How can a binder cover greasy side chains when charged ones crowd around them? The target, a DUF503 domain-containing protein from Candidatus Cloacimonadota, presents strands bearing isoleucines, tyrosines and glutamates beside a helix of mixed charge. Burying the nonpolar groups releases water, but burying a charge without a partner is costly.

Every structure and change in binding here is computed, not measured. The binder is a nanobody, and each chain is numbered sequentially. All mutations are made in the binder's current lead, initially the starting design.

Target: MKIGNCVVEIYIPNTSTLKEKRSVIKGLKDRIHNKFNVSISEIDKNDNHKHSTIAFVTVSNSSRYTDKILAQVIKFMEKQKQFEIISYNTEIF

Starting nanobody: QVQLVESGGGLVQAGGSLRLSCAASGIIDDIAAMAWYRQDPGKQRALVARIYNNGDAFYDDSVKGRFTISRDNAKNTVHLQMNSLKPEDTAVYYCNAFLLSDFESYWGQGTQVTVSS

In silico complex, binder last:
């Protein structure tokens, strides 16, 4: 069993309220959940309207396959226009 | 405070190359990502390429295979090698850095790139 974890820092430049940020994050989670077999959540900066720390995880029987799924989610996020990825870190164990 | 200084813009014929450079100075301890954006008249700035601290890079689809972003962490400098330039690459290019210390984005003043047919 291989578990893949990715922690992503994002910047959301065009929000002025927490309600607007939560809408952006919900939309992102819904789109990722519809396309990828991952569990995804905001894990930090919940009360900051311009920033978010998001984590997603997945499991498979292959480190290579798990790493590929995590990379595909990151590439999907990079194409979204509502926010910018600042940094991310991937671990497989 | 962080200051970003761009250089390397100019006029070039289609098919030519330019190398943009951007140096960060000031309080620069926690630069997370550096990027190049472009701005067309009457439009918002658009991401061209970004490089993260882990060395990974993202490119807009329109520049993949033609542009290469690189980063010299020792000098806090980012470069954009622009090959096979097209007239549609004409724009003002802005350097961008994101600092984790204050969670803010910093911008250079921009450099003009003009590609003639």
């Amino acid at each position: 069993m291989k578990i893949g974890n990715c922690v992503v820092e994002i910047y959301i430049p065009n929000t002025s309220t927490l309600k607007e940020k939560r809408s952006v994050i919900k939309g992102l989670k819904d789109r990722i959940h519809n396309k990828f077999n991952v569990s995804i959540s905001e894990i930090d900066k919940n009360d900051n309207h311009k920033h978010s720390t998001i984590a997603f995880v997945t499991v498979s029987n292959s480190s290579r396959y798990t790493d590929k799924i995590l990379a595909q989610v990151i590439k999907f996020m990079e194409k979204q226009k509502q926010f910018e990825i600042i940094s991310y870190n991937t671990e497989i164990f | 405070q962080v200051q970003l200084v761009e250089s390397g813009g100019g006029l070039v014929q289609a098919g030519g190359s330019l190398r943009l450079s951007c140096a960060a100075s000031g309080i620069i301890d926690d630069i997370a990502a550096m990027a190049w954006y472009r701005q067309d008249p009457g439009k918002q700035r658009a991401l061209v390429a970004r490089i993260y601290n882990n060395g990974d890079a993202f490119y807009d689809d329109s520049v993949k295979g033609r542009f290469t972003i690189s980063r010299d962490n020792a000098k806090n400098t980012v470069h954009l090698q622009m090959n096979s330039l097209k007239p549609e690459d004409t724009a003002v290019y802005y350097c961008n850095a994101f600092l984790l210390s204050d969670f803010e984005s910093y911008w250079g003043q921009g450099t003009q790139v003009t590609v003639s047919s």

## Round 1

Asn53 in CDR2 has no steady contact, and Leu100 in CDR3 grazes target Ile86. Is predicted binding weaker or stronger with Asn53Leu+Leu100Arg?

Neither, so the lead stays. Leu53 finds no partner, while Arg100 forms a salt bridge with target Glu9 and a hydrogen bond to Ser87. The cost of shedding water may offset these exposed contacts.

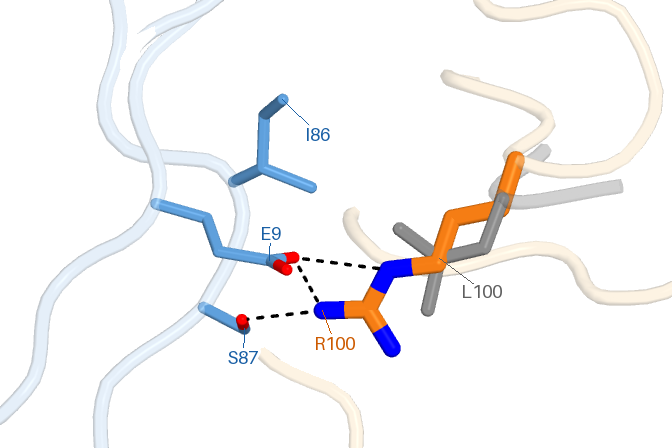
Leu100Arg near target Glu9, Ile86 and Ser87, with the old side chain gray, the new orange and target residues blue. Here and below, any dashes link polar atoms that lie close in one sampled model; some don't hold up in repeat predictions, and the text doesn't count them.

## Round 2

In CDR2, Asp56 packs against and hydrogen-bonds to target Tyr88, while Phe58 rests on target Glu78. Is the Asp56Asn+Phe58Tyr variant predicted to hold on as well as before?

Yes, and even better, so it becomes the lead. Both positions keep their contacts, and binder Phe103 now reaches target Tyr11. Removing a negative charge near this glutamate-bearing surface may help, though neither mutation is tested alone.

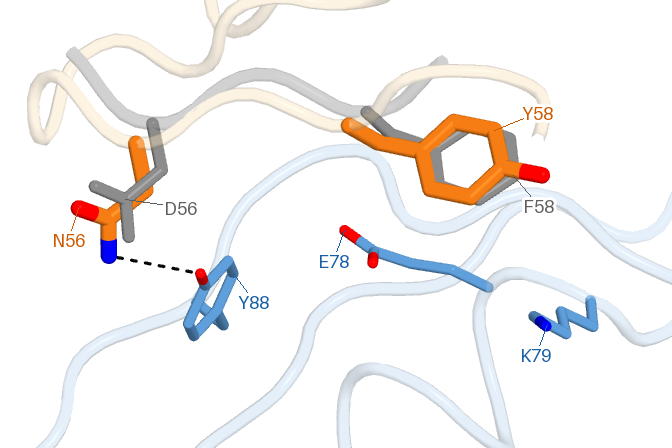
Asp56Asn+Phe58Tyr beside target Glu78 and Tyr88.

## Round 3

Arg50 in CDR2 pairs with target Glu84, and Tyr58 lies against Glu78. Does Arg50Ser+Tyr58Thr improve predicted binding?

No, it declines sharply, and no reliable pose emerges. The short replacements probably cannot reach either glutamate.

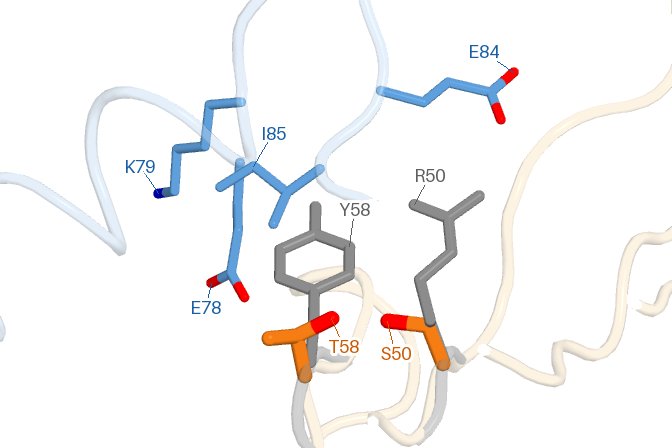
Arg50Ser+Tyr58Thr overlaid on the lead's pose, near target Glu78 and Glu84.

## Round 4

CDR3's Phe98 covers target Tyr11 and Ile86, and Leu100 brushes Ile86. Would Phe98Ala+Leu100Glu give a firmer modelled grip?

No, a far looser one, with no dependable placement. Alanine likely uncovers the nonpolar patch, and glutamate may repel target Glu9.

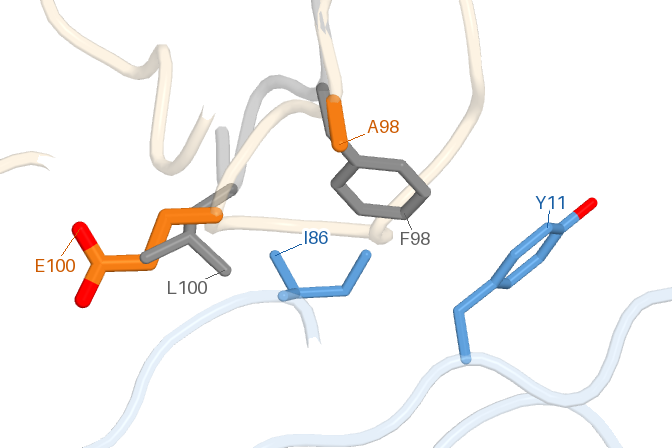
Phe98Ala+Leu100Glu overlaid on the lead's pose, near target Tyr11 and Ile86.

## Round 5

Asn56 packs and hydrogen-bonds at target Tyr88, and Tyr58 contacts Glu78. Weaker or stronger in prediction: Asn56Gly+Tyr58Phe?

Weaker. Phe58 still meets target Glu78, but Gly56 hardly reaches Tyr88, making the missing side chain the likelier cause.

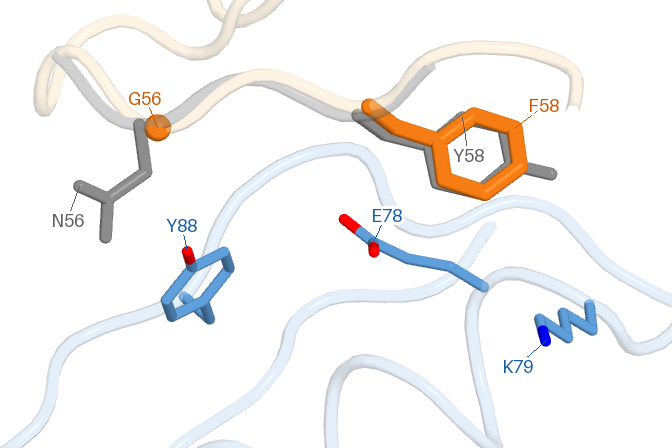
Asn56Gly+Tyr58Phe beside target Glu78 and Tyr88.

## Round 6

CDR2's Tyr52 hydrogen-bonds to target Glu78 and lies across Ile85, Ile86 and Tyr88. Binder Asn54 bonds to Tyr88's backbone, and CDR3's Phe103 touches target Tyr11 and His51. Is Tyr52Arg+Asn54Gly+Phe103Asp expected to hold on as well?

No, much less well, and its position is uncertain. Trading two rings for charges while deleting a hydrogen-bonding side chain plausibly removes too much.

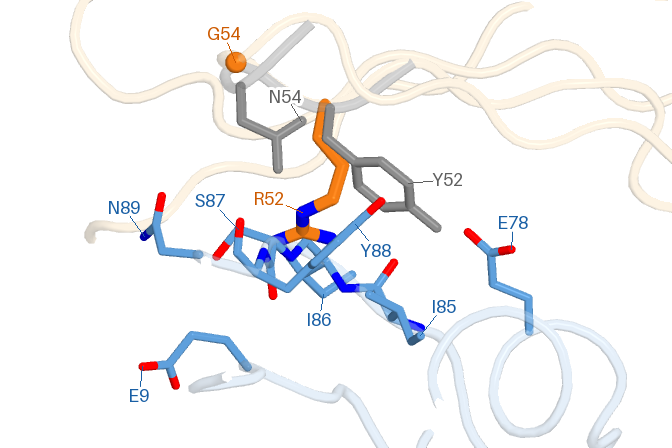
Tyr52Arg+Asn54Gly overlaid on the lead's pose, near target Glu78, Ile86 and Tyr88.

## Round 7

Tyr52 links the target's helix and strand, Asn53 is free, and Phe98 covers target Tyr11 and Ile86. Does computed binding improve with Tyr52Trp+Asn53Glu+Phe98Tyr?

No, it falls steeply, without a trustworthy pose. Extra bulk, a buried hydroxyl or the added negative charge could each be responsible.

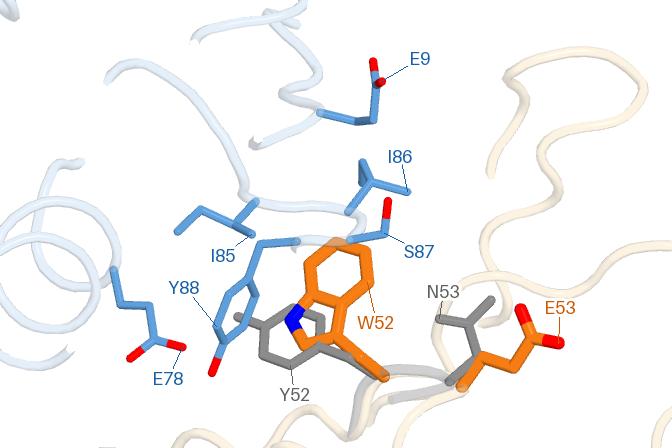
Tyr52Trp+Asn53Glu overlaid on the lead's pose, near target Glu9, Glu78 and Tyr88.

## Round 8

Tyr52 and Tyr58 both meet target Glu78, while Phe103 touches Tyr11 and His51. Would Tyr52Lys+Tyr58Arg+Phe103Val be predicted to hold more firmly?

No, far less firmly, with no settled pose. Positive charges might suit the glutamate, but apparently cannot make up for three lost rings.

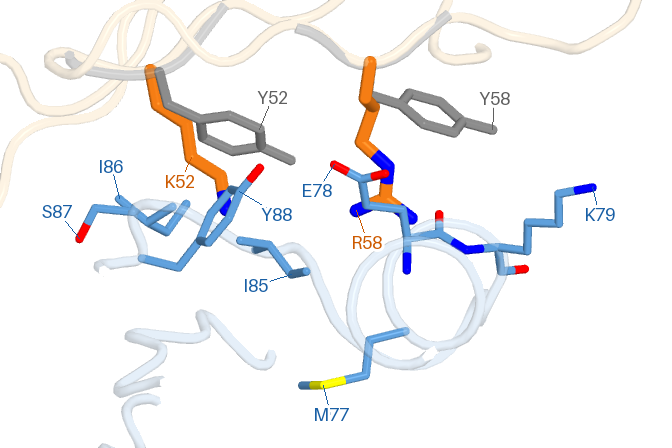
Tyr52Lys+Tyr58Arg overlaid on the lead's pose, near target Glu78, Ile85 and Tyr88.

## Round 9

Ala33 in CDR1 skims target Ile86, Arg50 pairs with Glu84, and Phe103 rests against Tyr11 and His51. Is modelled binding weaker or stronger with Ala33Trp+Arg50Met+Phe103Asp?

Much weaker, and the binder cannot be placed reliably. Tryptophan may not fit, methionine cannot form a salt bridge, and aspartate replaces a packing surface with charge.

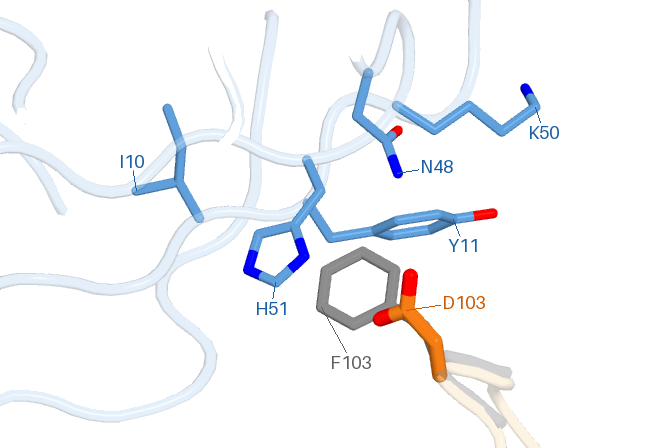
Phe103Asp overlaid on the lead's pose, near target Tyr11 and His51.

## Round 10

Tyr52 and Tyr58 engage target Glu78, with Phe103 over at Tyr11 and His51. Is Tyr52His+Tyr58Arg+Phe103Leu predicted to hold on as well as the lead?

Yes, about as well, but in a different pose, and the lead stays. His52 bonds to the backbone of target His33 and touches Phe36 and Asn37. Leu103 nestles against target Phe36, Gln72, Lys75 and Phe76, while Arg58 has no steady partner. The tie therefore says little about how these residues suit the original site.

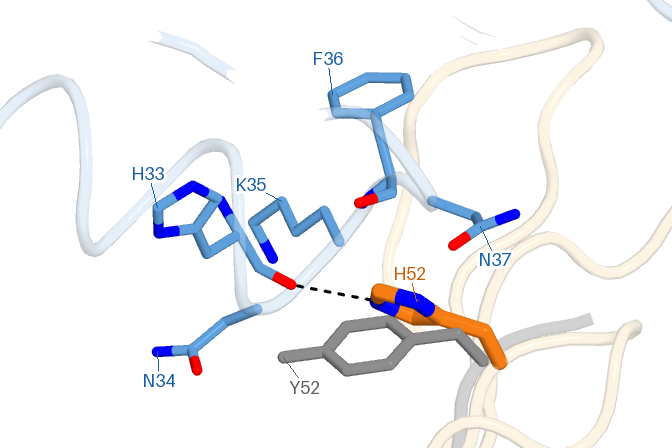
Tyr52His near target His33, Phe36 and Asn37, with the old binder overlaid on the new pose.

## Round 11

Tyr58 leans on target Glu78, and Phe98 on Tyr11 and Ile86. Does Tyr58His+Phe98Met improve predicted binding?

No, it drops greatly, leaving no credible pose. A smaller polar ring and a flexible chain may pack less snugly than the six-membered rings.

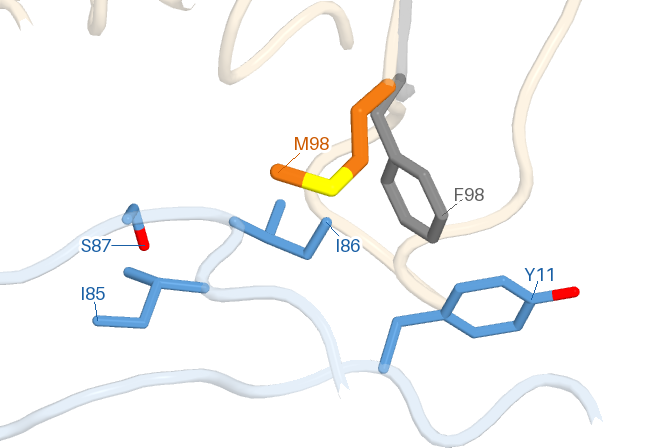
Phe98Met overlaid on the lead's pose, near target Tyr11 and Ile86.

## Round 12

Tyr52 hydrogen-bonds to target Glu78, Tyr58 packs against it, and Phe103 contacts Tyr11 and His51. Would Tyr52Phe+Tyr58Val+Phe103Tyr tighten the computed hold?

No, it loosens, and the pose is doubtful. Phe52 lacks the bonding hydroxyl and Val58 has less reach, so either could matter.

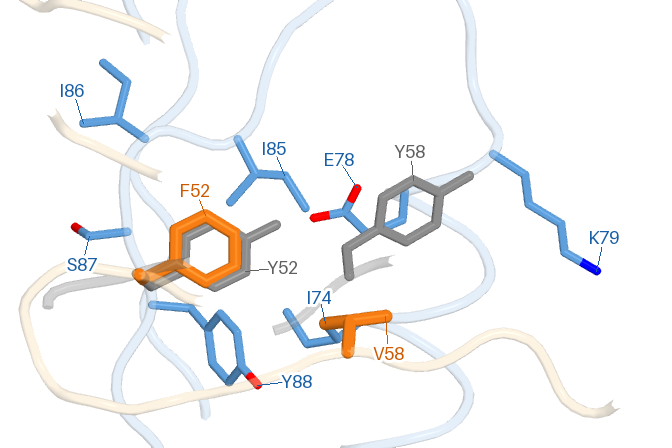
Tyr52Phe+Tyr58Val near target Glu78, Ile86 and Tyr88.

## Round 13

CDR1's Ala32 lightly touches target Ile86 and Ser87, while Phe98 covers Tyr11 and Ile86. Weaker or stronger in prediction: Ala32Tyr+Phe98Trp?

Far weaker, with no convincing placement. Two enlarged side chains probably crowd the target's strands.

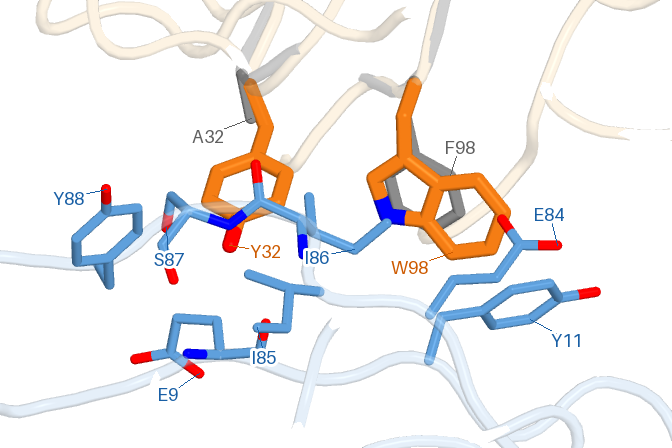
Ala32Tyr+Phe98Trp overlaid on the lead's pose, near target Tyr11, Ile86 and Ser87.

## Round 14

Ala33 grazes target Ile86, its neighbor Met34 has no steady contact, and Phe103 meets target Tyr11 and His51. Is Ala33Val+Met34Ser+Phe103Leu expected to hold on as well?

No, less well, and the pose shifts. Val33 touches target Lys35, and Leu103 again finds Phe36, Gln72, Lys75 and Phe76. Ser34 makes no contact, but methionine here usually fills a nanobody's core, so its loss may unsettle CDR1.

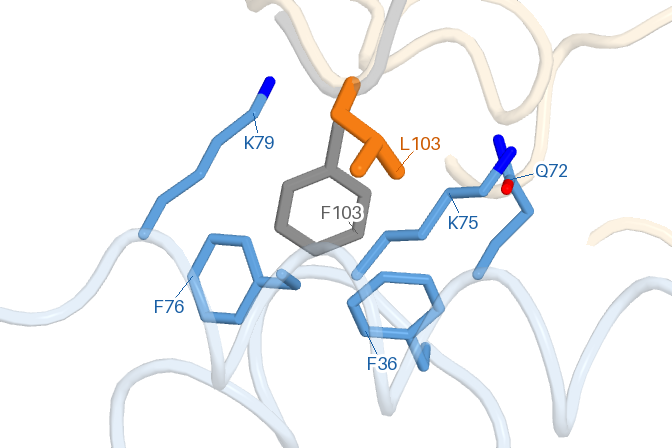
Phe103Leu near target Phe36, Lys75 and Phe76, with the old binder overlaid on the new pose.

## Round 15

In CDR3, Leu99 has no steady partner, Leu100 brushes target Ile86, and Phe103 packs against Tyr11 and His51. Does predicted binding improve with Leu99Ile+Leu100Arg+Phe103Gln?

Yes, and this becomes the lead. Ile99 stays free, Arg100 engages target Glu9 and Ser87, and Gln103 lies against target His51 with a backbone hydrogen bond. Binder Ala33 and Ser105 gain packing on Ile86 and Tyr11 respectively, although Arg50 loses its salt bridge and Lys64 nears the like-charged target Lys75. Since Leu100Arg brought no net gain in round 1, the benefit may depend on its companions reseating the loop.

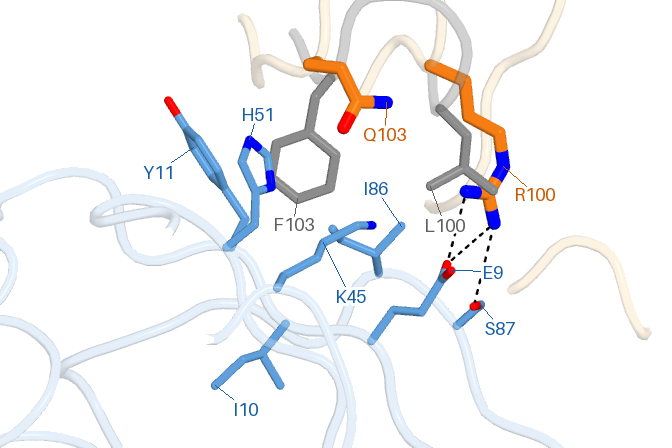
Leu100Arg+Phe103Gln beside target Glu9, His51 and Ser87.

## Round 16

CDR2's Ala57 makes no steady contact, and Tyr58 rests on target Glu78. Would Ala57Ile+Tyr58Phe give a firmer predicted hold?

Yes, and it takes the lead. Ile57 has no partner, but Phe58 spans target Lys75 and Glu78. In the binder's framework, Gln44 and Arg45 reach target Lys81, and Leu47 meets Glu78. Binder Ala33 loses its packing, and Asn56 a hydrogen bond to Tyr88. A small tilt toward the helix could explain this, though neither mutation can be credited alone.

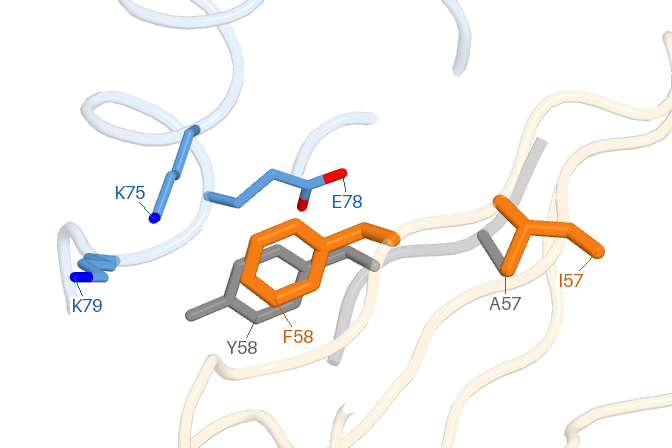
Ala57Ile+Tyr58Phe near target Lys75, Glu78 and Lys79.

## What the target wants

The best design comes from round 16, with a confidently modelled interface and far better predicted binding than the start. It carries Asp56Asn+Ala57Ile+Leu99Ile+Leu100Arg+Phe103Gln, with position 58 back to phenylalanine.

Its sequence: QVQLVESGGGLVQAGGSLRLSCAASGIIDDIAAMAWYRQDPGKQRALVARIYNNGNIFYDDSVKGRFTISRDNAKNTVHLQMNSLKPEDTAVYYCNAFIRSDQESYWGQGTQVTVSS

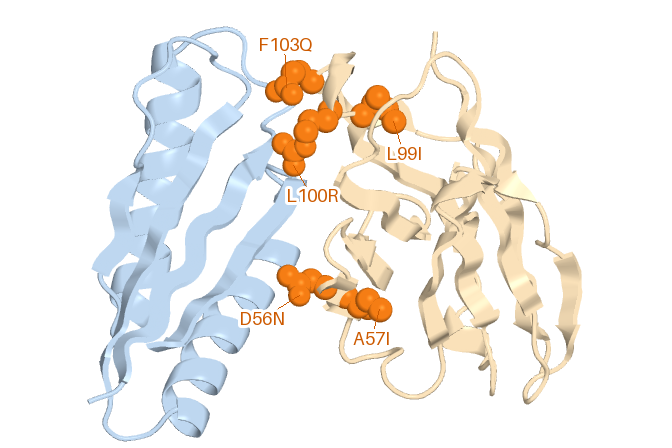
The whole final complex, with the target pale blue, the binder pale orange and side chains differing from the start as orange spheres.

The predictions favor an aromatic center: binder Tyr52 across target Ile85 to Tyr88 with a hydrogen bond to Glu78, Phe98 over target Tyr11 and Ile86, and phenylalanine or tyrosine at 58 against the helix.

Around it, they favor matched polar groups. Binder Arg50, Arg100 and framework Asp61 end up paired with target Glu78, Glu9 and Lys75, respectively. Binder Asn54 and Asn56 bond to the backbone of target Tyr88, and Gln103 shows that the position beside target His51 needs no ring.

They disfavor replacing the central rings, stripping side chains from binder positions 50, 54 or 56, adding bulk at 32 or 33, and adding acids at 53, 100 or 103. Because mutations always come in groups, these warnings are firmer for the combinations than for any single residue.